The starting design is a nanobody of 121 residues, modelled against an acyl carrier protein from Burkholderiales. Every structure and binding outcome described here is a computational prediction, and none comes from an assay.

Target sequence: MNASPSQTASLQADTVSDWLVDYLARKLSIDPKKIDTEATFAEYGVDSMIAIVMSGDLSSWAACDLNPTALYEYPSISALSQHICELKGQGALAAGSMA

Starting design: EVQLVESGGRLVRTGGSLRLSCAASGFTDSIPAEGWFRQAPGKEREVVAAIRVSDGRTWHADFVKGRFTISRDNAKNTVYLQMNSLKPEDTAVYYCAAAVSDDEGPLSDYWGQGTQVTVSS

A model of the two together, with the target as the first chain:
Amino acid sequence: MNASPSQTASLQADTVSDWLVDYLARKLSIDPKKIDTEATFAEYGVDSMIAIVMSGDLSSWAACDLNPTALYEYPSISALSQHICELKGQGALAAGSMA
Amino acid sequence: EVQLVESGGRLVRTGGSLRLSCAASGFTDSIPAEGWFRQAPGKEREVVAAIRVSDGRTWHADFVKGRFTISRDNAKNTVYLQMNSLKPEDTAVYYCAAAVSDDEGPLSDYWGQGTQVTVSS
Repeated sequence: MNASPSQTASLQADTVSDWLVDYLARKLSIDPKKIDTEATFAEYGVDSMIAIVMSGDLSSWAACDLNPTALYEYPSISALSQHICELKGQGALAAGSMA
Repeated sequence: EVQLVESGGRLVRTGGSLRLSCAASGFTDSIPAEGWFRQAPGKEREVVAAIRVSDGRTWHADFVKGRFTISRDNAKNTVYLQMNSLKPEDTAVYYCAAAVSDDEGPLSDYWGQGTQVTVSS
């Protein structure tokens, strides 16, 4: 139906994490095998206007509203991925998780 | 050649005002984000204000809210920082910065050489 990253309203943390690893590799020329999802974006040189651009690209891909400073607030792939899942879960009210 | 050229930094008194300009030239691709950073001696560089061109959103750090305003003249490829009610704590080198996308290619991070702002009592 839609070309959004999920045909449901929810997003898995693994999916967001994979997208962010791919983004760093493609947009910042970082070897994806060397990316530590617990390291800070600043350790990869993402502490500039690049972080502002990434927040916008992530917002568009995930179909959620992110502050332009999201990468400063959630400064690792793992932390940001979890935040995205929380935003999408809030909007979708993923109550089915209590099964 | 891609250039970001800052201007406007100088010595001003506490309570004074100053307008910084950053002219961008030589860019063939879009500039999805542009903004201002500052760095005082011995301190970490910090973001002061940013504009995300893709959605027009602006952001200002809490320590400058109500005093500084970022704006952009798209026709001139120029970004401004209007700085009012200046305090000695605002003394720093102010850097214009831009992120540029090559579509499918990597993002490029561009910085000006900086302009010194000194606020005296």

Numbering is sequential along each chain rather than by an antibody scheme, and residues belong to the binder unless marked as the target's. The nanobody sits over the helix that runs from target Ser48 past Gly56, reaching it with all three CDR loops and with framework residues Phe37 and Trp111. CDR2 extends to target residues Asp65 through Thr69, while the CDR3 backbone hydrogen-bonds to target Lys27. This is the first working design.

## Round 1: D109G

Asp109 in CDR3 hydrogen-bonds to target Ser48 and rests against target Ile50. The predicted effect of D109G on binding is neutral. Glycine makes no lasting contact, suggesting that the aspartate gives little net benefit.

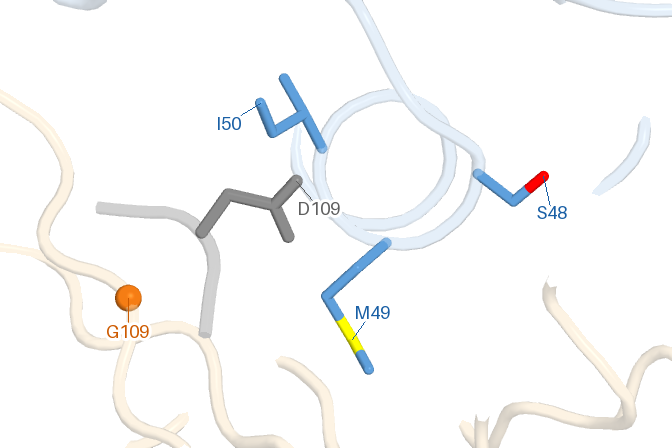
D109G beside target Ser48, Met49 and Ile50, with the old side chain gray, the new residue orange and the target blue. The close-ups each come from a single predicted structure, whose polar contacts are dashed; the text goes by what most predictions agree on, which may be fewer bonds.

## Round 2: G105P

G105P alters a CDR3 glycine whose backbone hydrogen-bonds to target Lys27. The modelled grip loosens. Proline only grazes that lysine, and neighboring Pro106 loses its contact there too. The rigid ring probably denies the loop a shape that glycine allows.

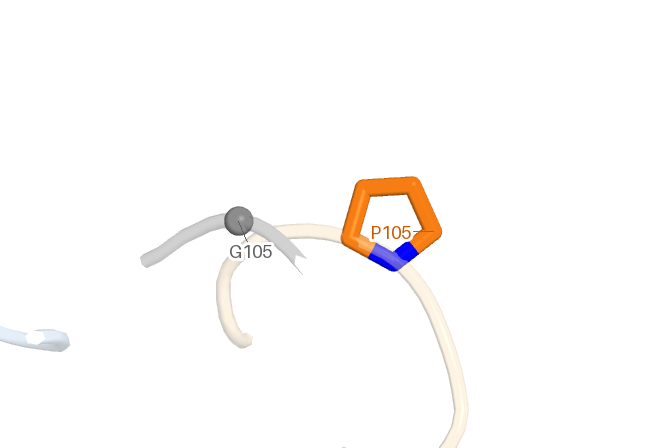
G105P, with no target residue near enough to be drawn.

## Round 3: A33Y

Ala33 in CDR1 lies against target Ile52. For the A33Y variant, predicted binding persists about unchanged. Tyrosine reaches target Val53, Gly56 and Asp57, hydrogen-bonding to the last, but the binder shifts and Asp109 loses its hold on target Ser48 and Ile50. Gains and losses may cancel.

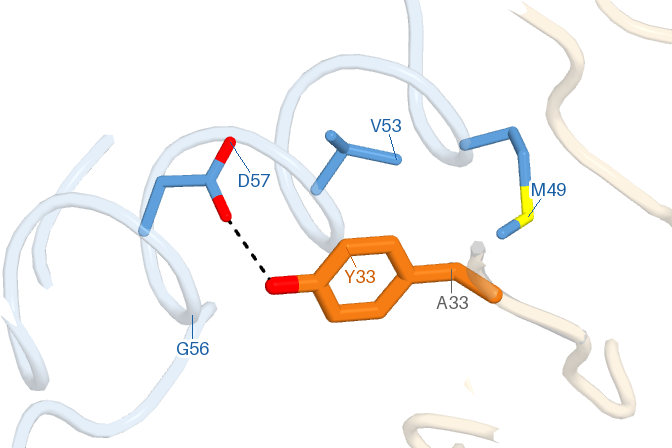
A33Y beside target Met49, Val53, Gly56 and Asp57, with the old binder laid onto the new pose.

## Round 4: G35V

Gly35 in CDR1 just brushes target Met49. With G35V in place, computed binding falls. No reliable bound arrangement emerges, so contacts cannot explain the result, though a branched side chain may lack room here.

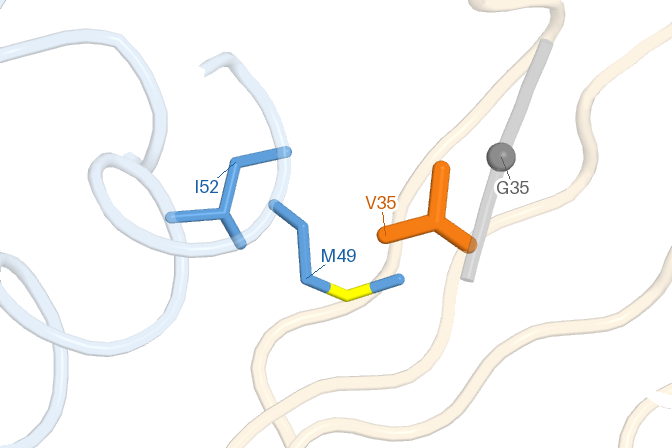
G35V beside target Met49 and Ile52.

## Round 5: P32H

Pro32 in CDR1 leans on target Val53. When P32H is evaluated, the prediction is neutral. Histidine finds no stable partner, which suggests that the proline's contact is dispensable.

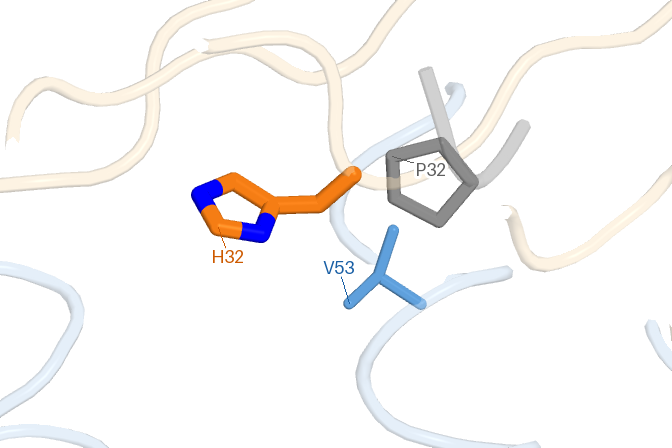
P32H beside target Val53.

## Round 6: E34M

E34M replaces a CDR1 glutamate that skims target Met49. The predicted grip stays much as it was. Methionine makes the same marginal contact, so exchanging charge for hydrophobicity probably buries little extra surface.

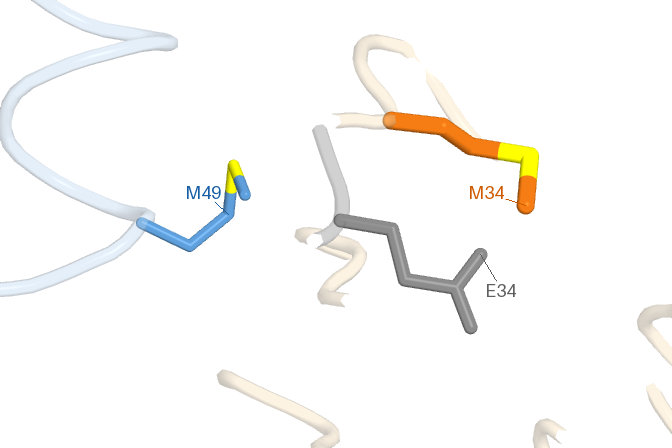
E34M beside target Met49.

## Round 7: L107E

Leu107 in CDR3 packs against target Ile50 and Val53 and shares a backbone hydrogen bond with target Lys27. For the L107E variant, binding is expected to deteriorate. The binder can no longer be placed with confidence. A likely cause is the cost of stripping water from a carboxylate to set it against hydrophobic side chains.

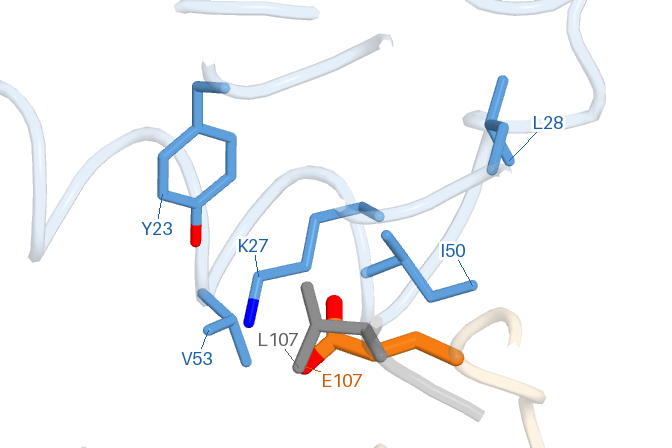
L107E among target Tyr23, Lys27, Leu28, Ile50 and Val53.

## Round 8: R57N

Arg57 in CDR2 forms a salt bridge with target Asp65, hydrogen-bonds to the backbone of target Leu66 and touches target Pro68. With R57N in place, predicted binding stays level. Asparagine keeps only the proline contact. The lost polar interactions may be worth little because water competes for the same groups.

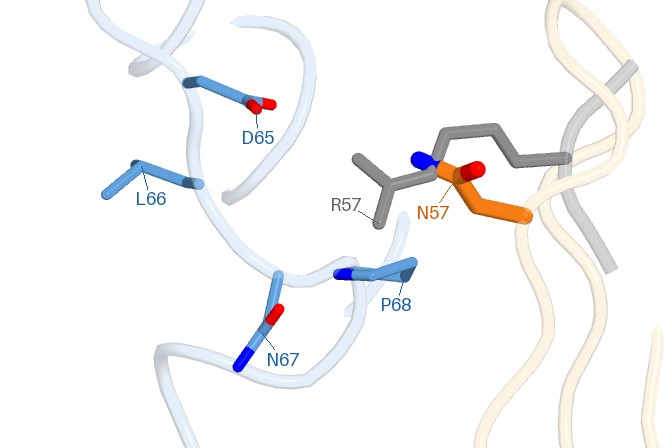
R57N beside target Asp65, Leu66, Asn67 and Pro68.

## Round 9: A50L

Ala50 in CDR2 meets target Met49 and Ile52. The computed verdict on A50L is neutral. Leucine touches the same residues, so the extra bulk appears tolerated without being useful.

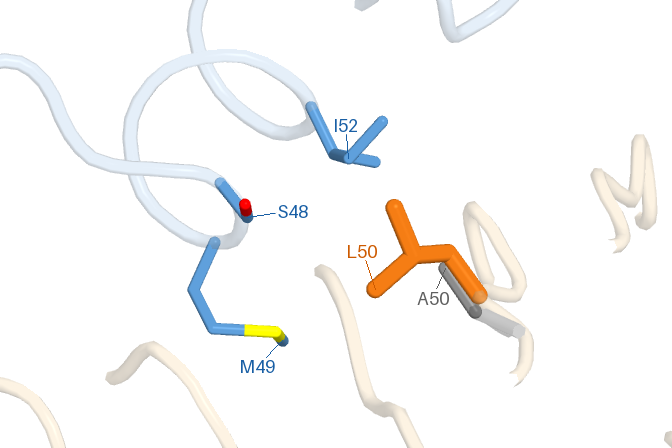
A50L beside target Ser48, Met49 and Ile52.

## Round 10: A33L

A33L enlarges the CDR1 alanine that lies against target Ile52. The predicted grip loosens sharply, and no dependable pose remains. Crowding is plausible, but size alone cannot be the reason, since the larger tyrosine is accommodated in round 3 with a shift of the binder.

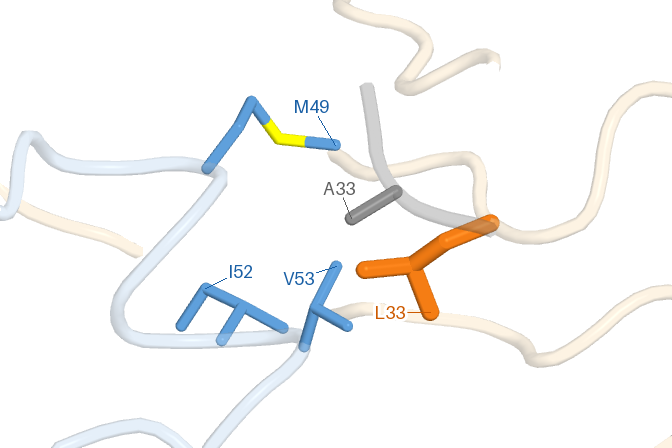
A33L beside target Met49, Ile52 and Val53.

## Round 11: R52Y

The working design is still the starting sequence, in which Arg52 of CDR2 lies along target Ile52 and Gly56 and hydrogen-bonds to target Ser55. For the R52Y variant, predicted binding improves.

Tyrosine keeps that packing, adds target Pro68 and hydrogen-bonds to the backbone of target Ile52. A glycine leaves a helix surface open, and the flat ring probably covers this patch better than a flexible arginine does. Elsewhere, Pro106 moves from target Lys27 to target Leu28, and the hydrogen bond of Asp109 moves from target Ser48 to the backbone of target Ile50. R52Y joins the working design.

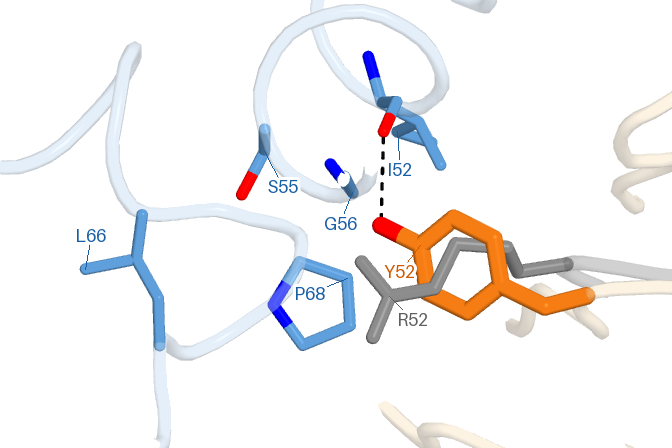
R52Y among target Ile52, Ser55, Gly56, Leu66 and Pro68.

## Round 12: A99Y

Ala99 in CDR3 sits against target Met49 and Ile50. With A99Y in place, modelled binding falls. Tyrosine touches target Met49 and Val53, and binder residues 101 to 103 gain hydrogen bonds to target Arg26 and Lys27. However, positions 99 and 109 both lose target Ile50, and Pro106 leaves target Leu28. The ring seems to rearrange the loop at a cost the new bonds do not repay.

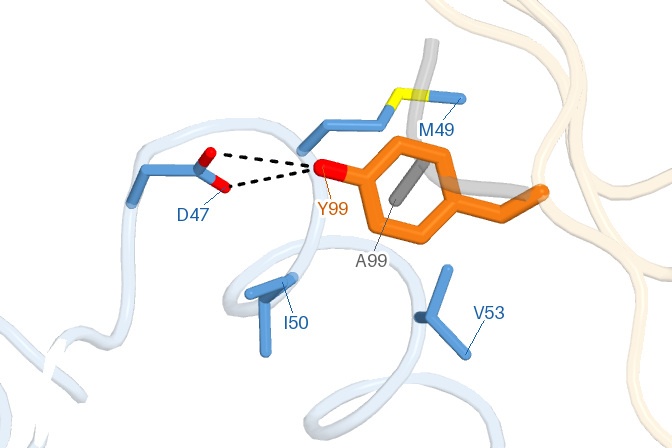
A99Y beside target Asp47, Met49, Ile50 and Val53.

## Round 13: A50G

Ala50 now makes only glancing contact with target Ile52. The predicted effect of A50G is unfavorable. Glycine grazes the same residue, while Ala99 loses contact with target Ile50. The local contacts explain little, but as alanine and leucine both serve here, a side chain may help to steady the binding face.

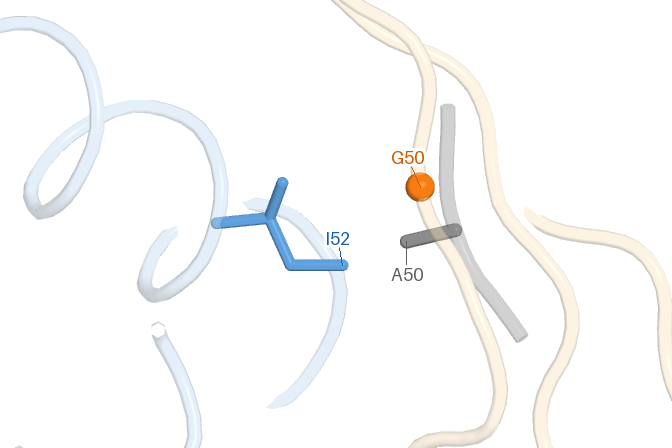
A50G beside target Ile52.

## Round 14: D109S

D109S replaces an aspartate that now rests on target Met49 and Ile50, hydrogen-bonds to the latter's backbone and lies near the like charge of target Asp47. The modelled grip tightens.

Serine keeps the packing and hydrogen-bonds to target Asp47, as does Trp111, which moves from target Ser48 onto target Met49. Relief of repulsion probably helps. Yet glycine also removes the charge, without benefit in the starting design, so the hydroxyl and the retained packing may matter too. D109S is carried forward.

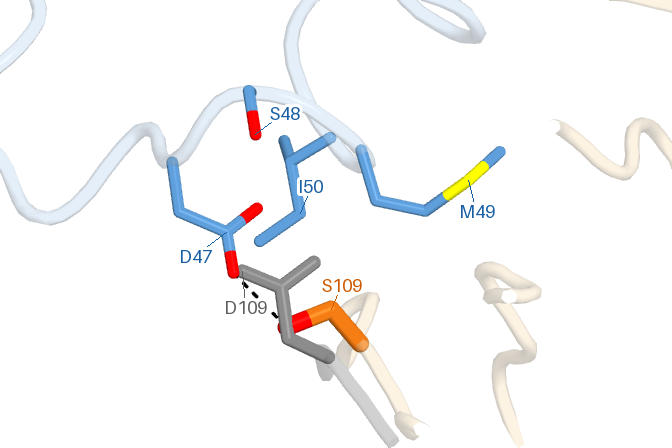
D109S beside target Asp47, Ser48, Met49 and Ile50.

## Round 15: P106I

Pro106 in CDR3 contacts target Leu28. For the P106I variant, binding is predicted to improve. Isoleucine settles against target Lys27 instead, and Leu107 gains packing there as well. A freer backbone may let both side chains gather around the lysine's hydrocarbon stem. The working design takes on P106I.

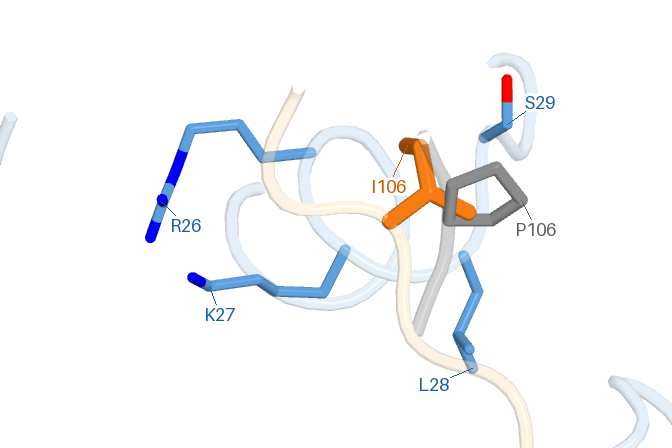
P106I beside target Arg26, Lys27, Leu28 and Ser29.

## Round 16: A33Y

In this working design, Ala33 lightly brushes target Met49, Ile52 and Val53. With A33Y in place, computed binding falls. The new ring rests on target Val53, but Ala50 and Tyr52 lose their packing against target Ile52, and Trp59 loses a hydrogen bond to target Asn67. An edit that is neutral in round 3 now appears to disturb CDR2, showing how an effect can depend on the surrounding sequence.

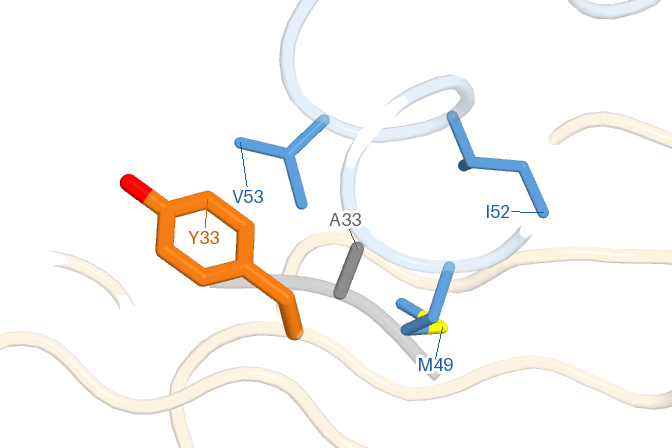
A33Y beside target Met49, Ile52 and Val53.

## Round 17: L107F

Leu107 now lies against target Lys27 and Val53 and retains its backbone bond to the lysine. For L107F, the computed call is neutral. Phenylalanine preserves these contacts, suggesting that the site accepts hydrophobic side chains of different shapes. Leucine stays.

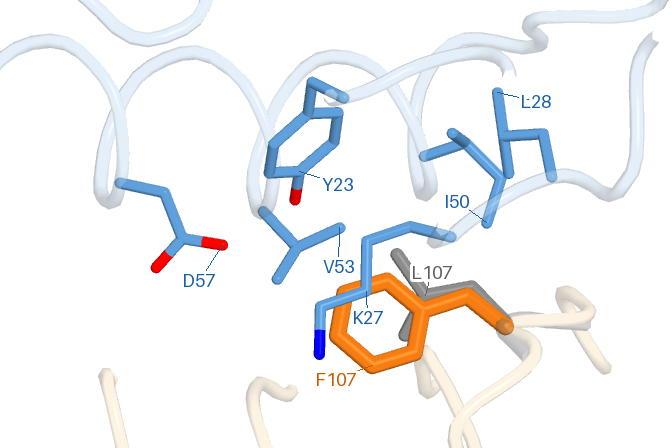
L107F among target Tyr23, Lys27, Leu28, Ile50, Val53 and Asp57.

## Round 18: L107Y

L107Y alters the same leucine between target Lys27 and Val53. The predicted grip holds about steady. Tyrosine also keeps the packing and the backbone bond, and its hydroxyl brings no evident advantage.

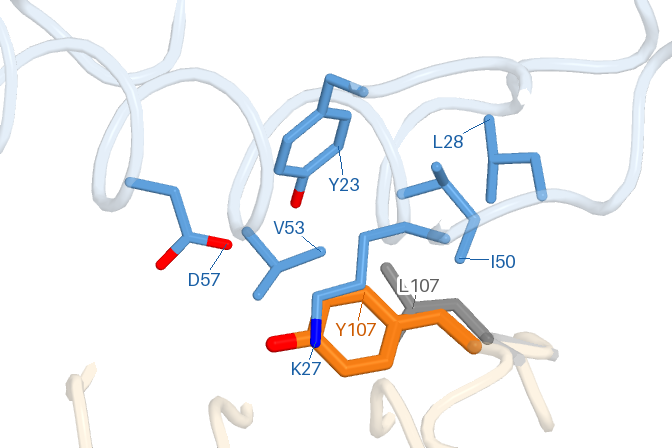
L107Y among target Tyr23, Lys27, Leu28, Ile50, Val53 and Asp57.

## Round 19: Y52S

Tyr52 covers target Ile52 and Gly56 and hydrogen-bonds to the isoleucine's backbone. For the Y52S variant, predicted binding deteriorates. Serine holds no lasting contact. Although it too carries a hydroxyl, it is probably too short to reach the helix.

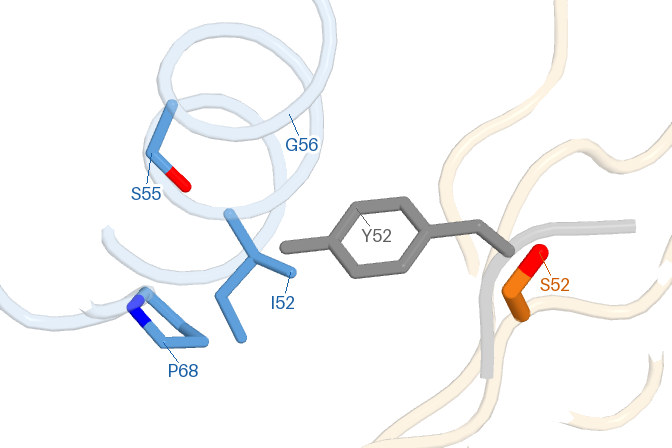
Y52S beside target Ile52, Ser55, Gly56 and Pro68.

## The resulting design

The best design combines R52Y, D109S and P106I, and its predicted binding is far better than that of the start.

Final sequence: EVQLVESGGRLVRTGGSLRLSCAASGFTDSIPAEGWFRQAPGKEREVVAAIYVSDGRTWHADFVKGRFTISRDNAKNTVYLQMNSLKPEDTAVYYCAAAVSDDEGILSSYWGQGTQVTVSS

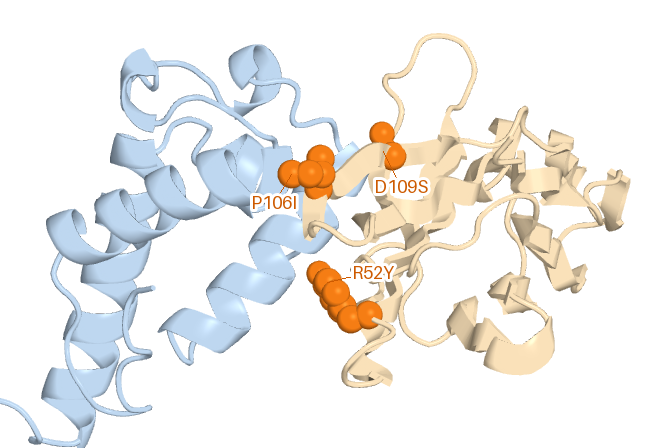
The whole final complex, with the target pale blue, the binder pale orange and the side chains changed by R52Y, P106I and D109S as orange spheres.

The predictions favor a binder that covers the hydrophobic surface formed by target Met49, Ile50, Ile52 and Val53. In the confidently modelled final interface, Phe37 and Trp111 share this task with the small Ala50, Ala97 and Ala99, while Trp59 engages target Asn67 and Pro68. Tyrosine is preferred at position 52, lying over target Ile52 and Gly56. Near target Lys27, the preference is for isoleucine at 106 and leucine or an aromatic ring at 107. Beside target Asp47, position 109 does best with a small, uncharged hydrogen-bonding side chain.

The predictions weigh against negative charge at 107 or 109, added bulk at 33, 35 or 99, proline at 105, glycine at 50 and a short side chain at 52.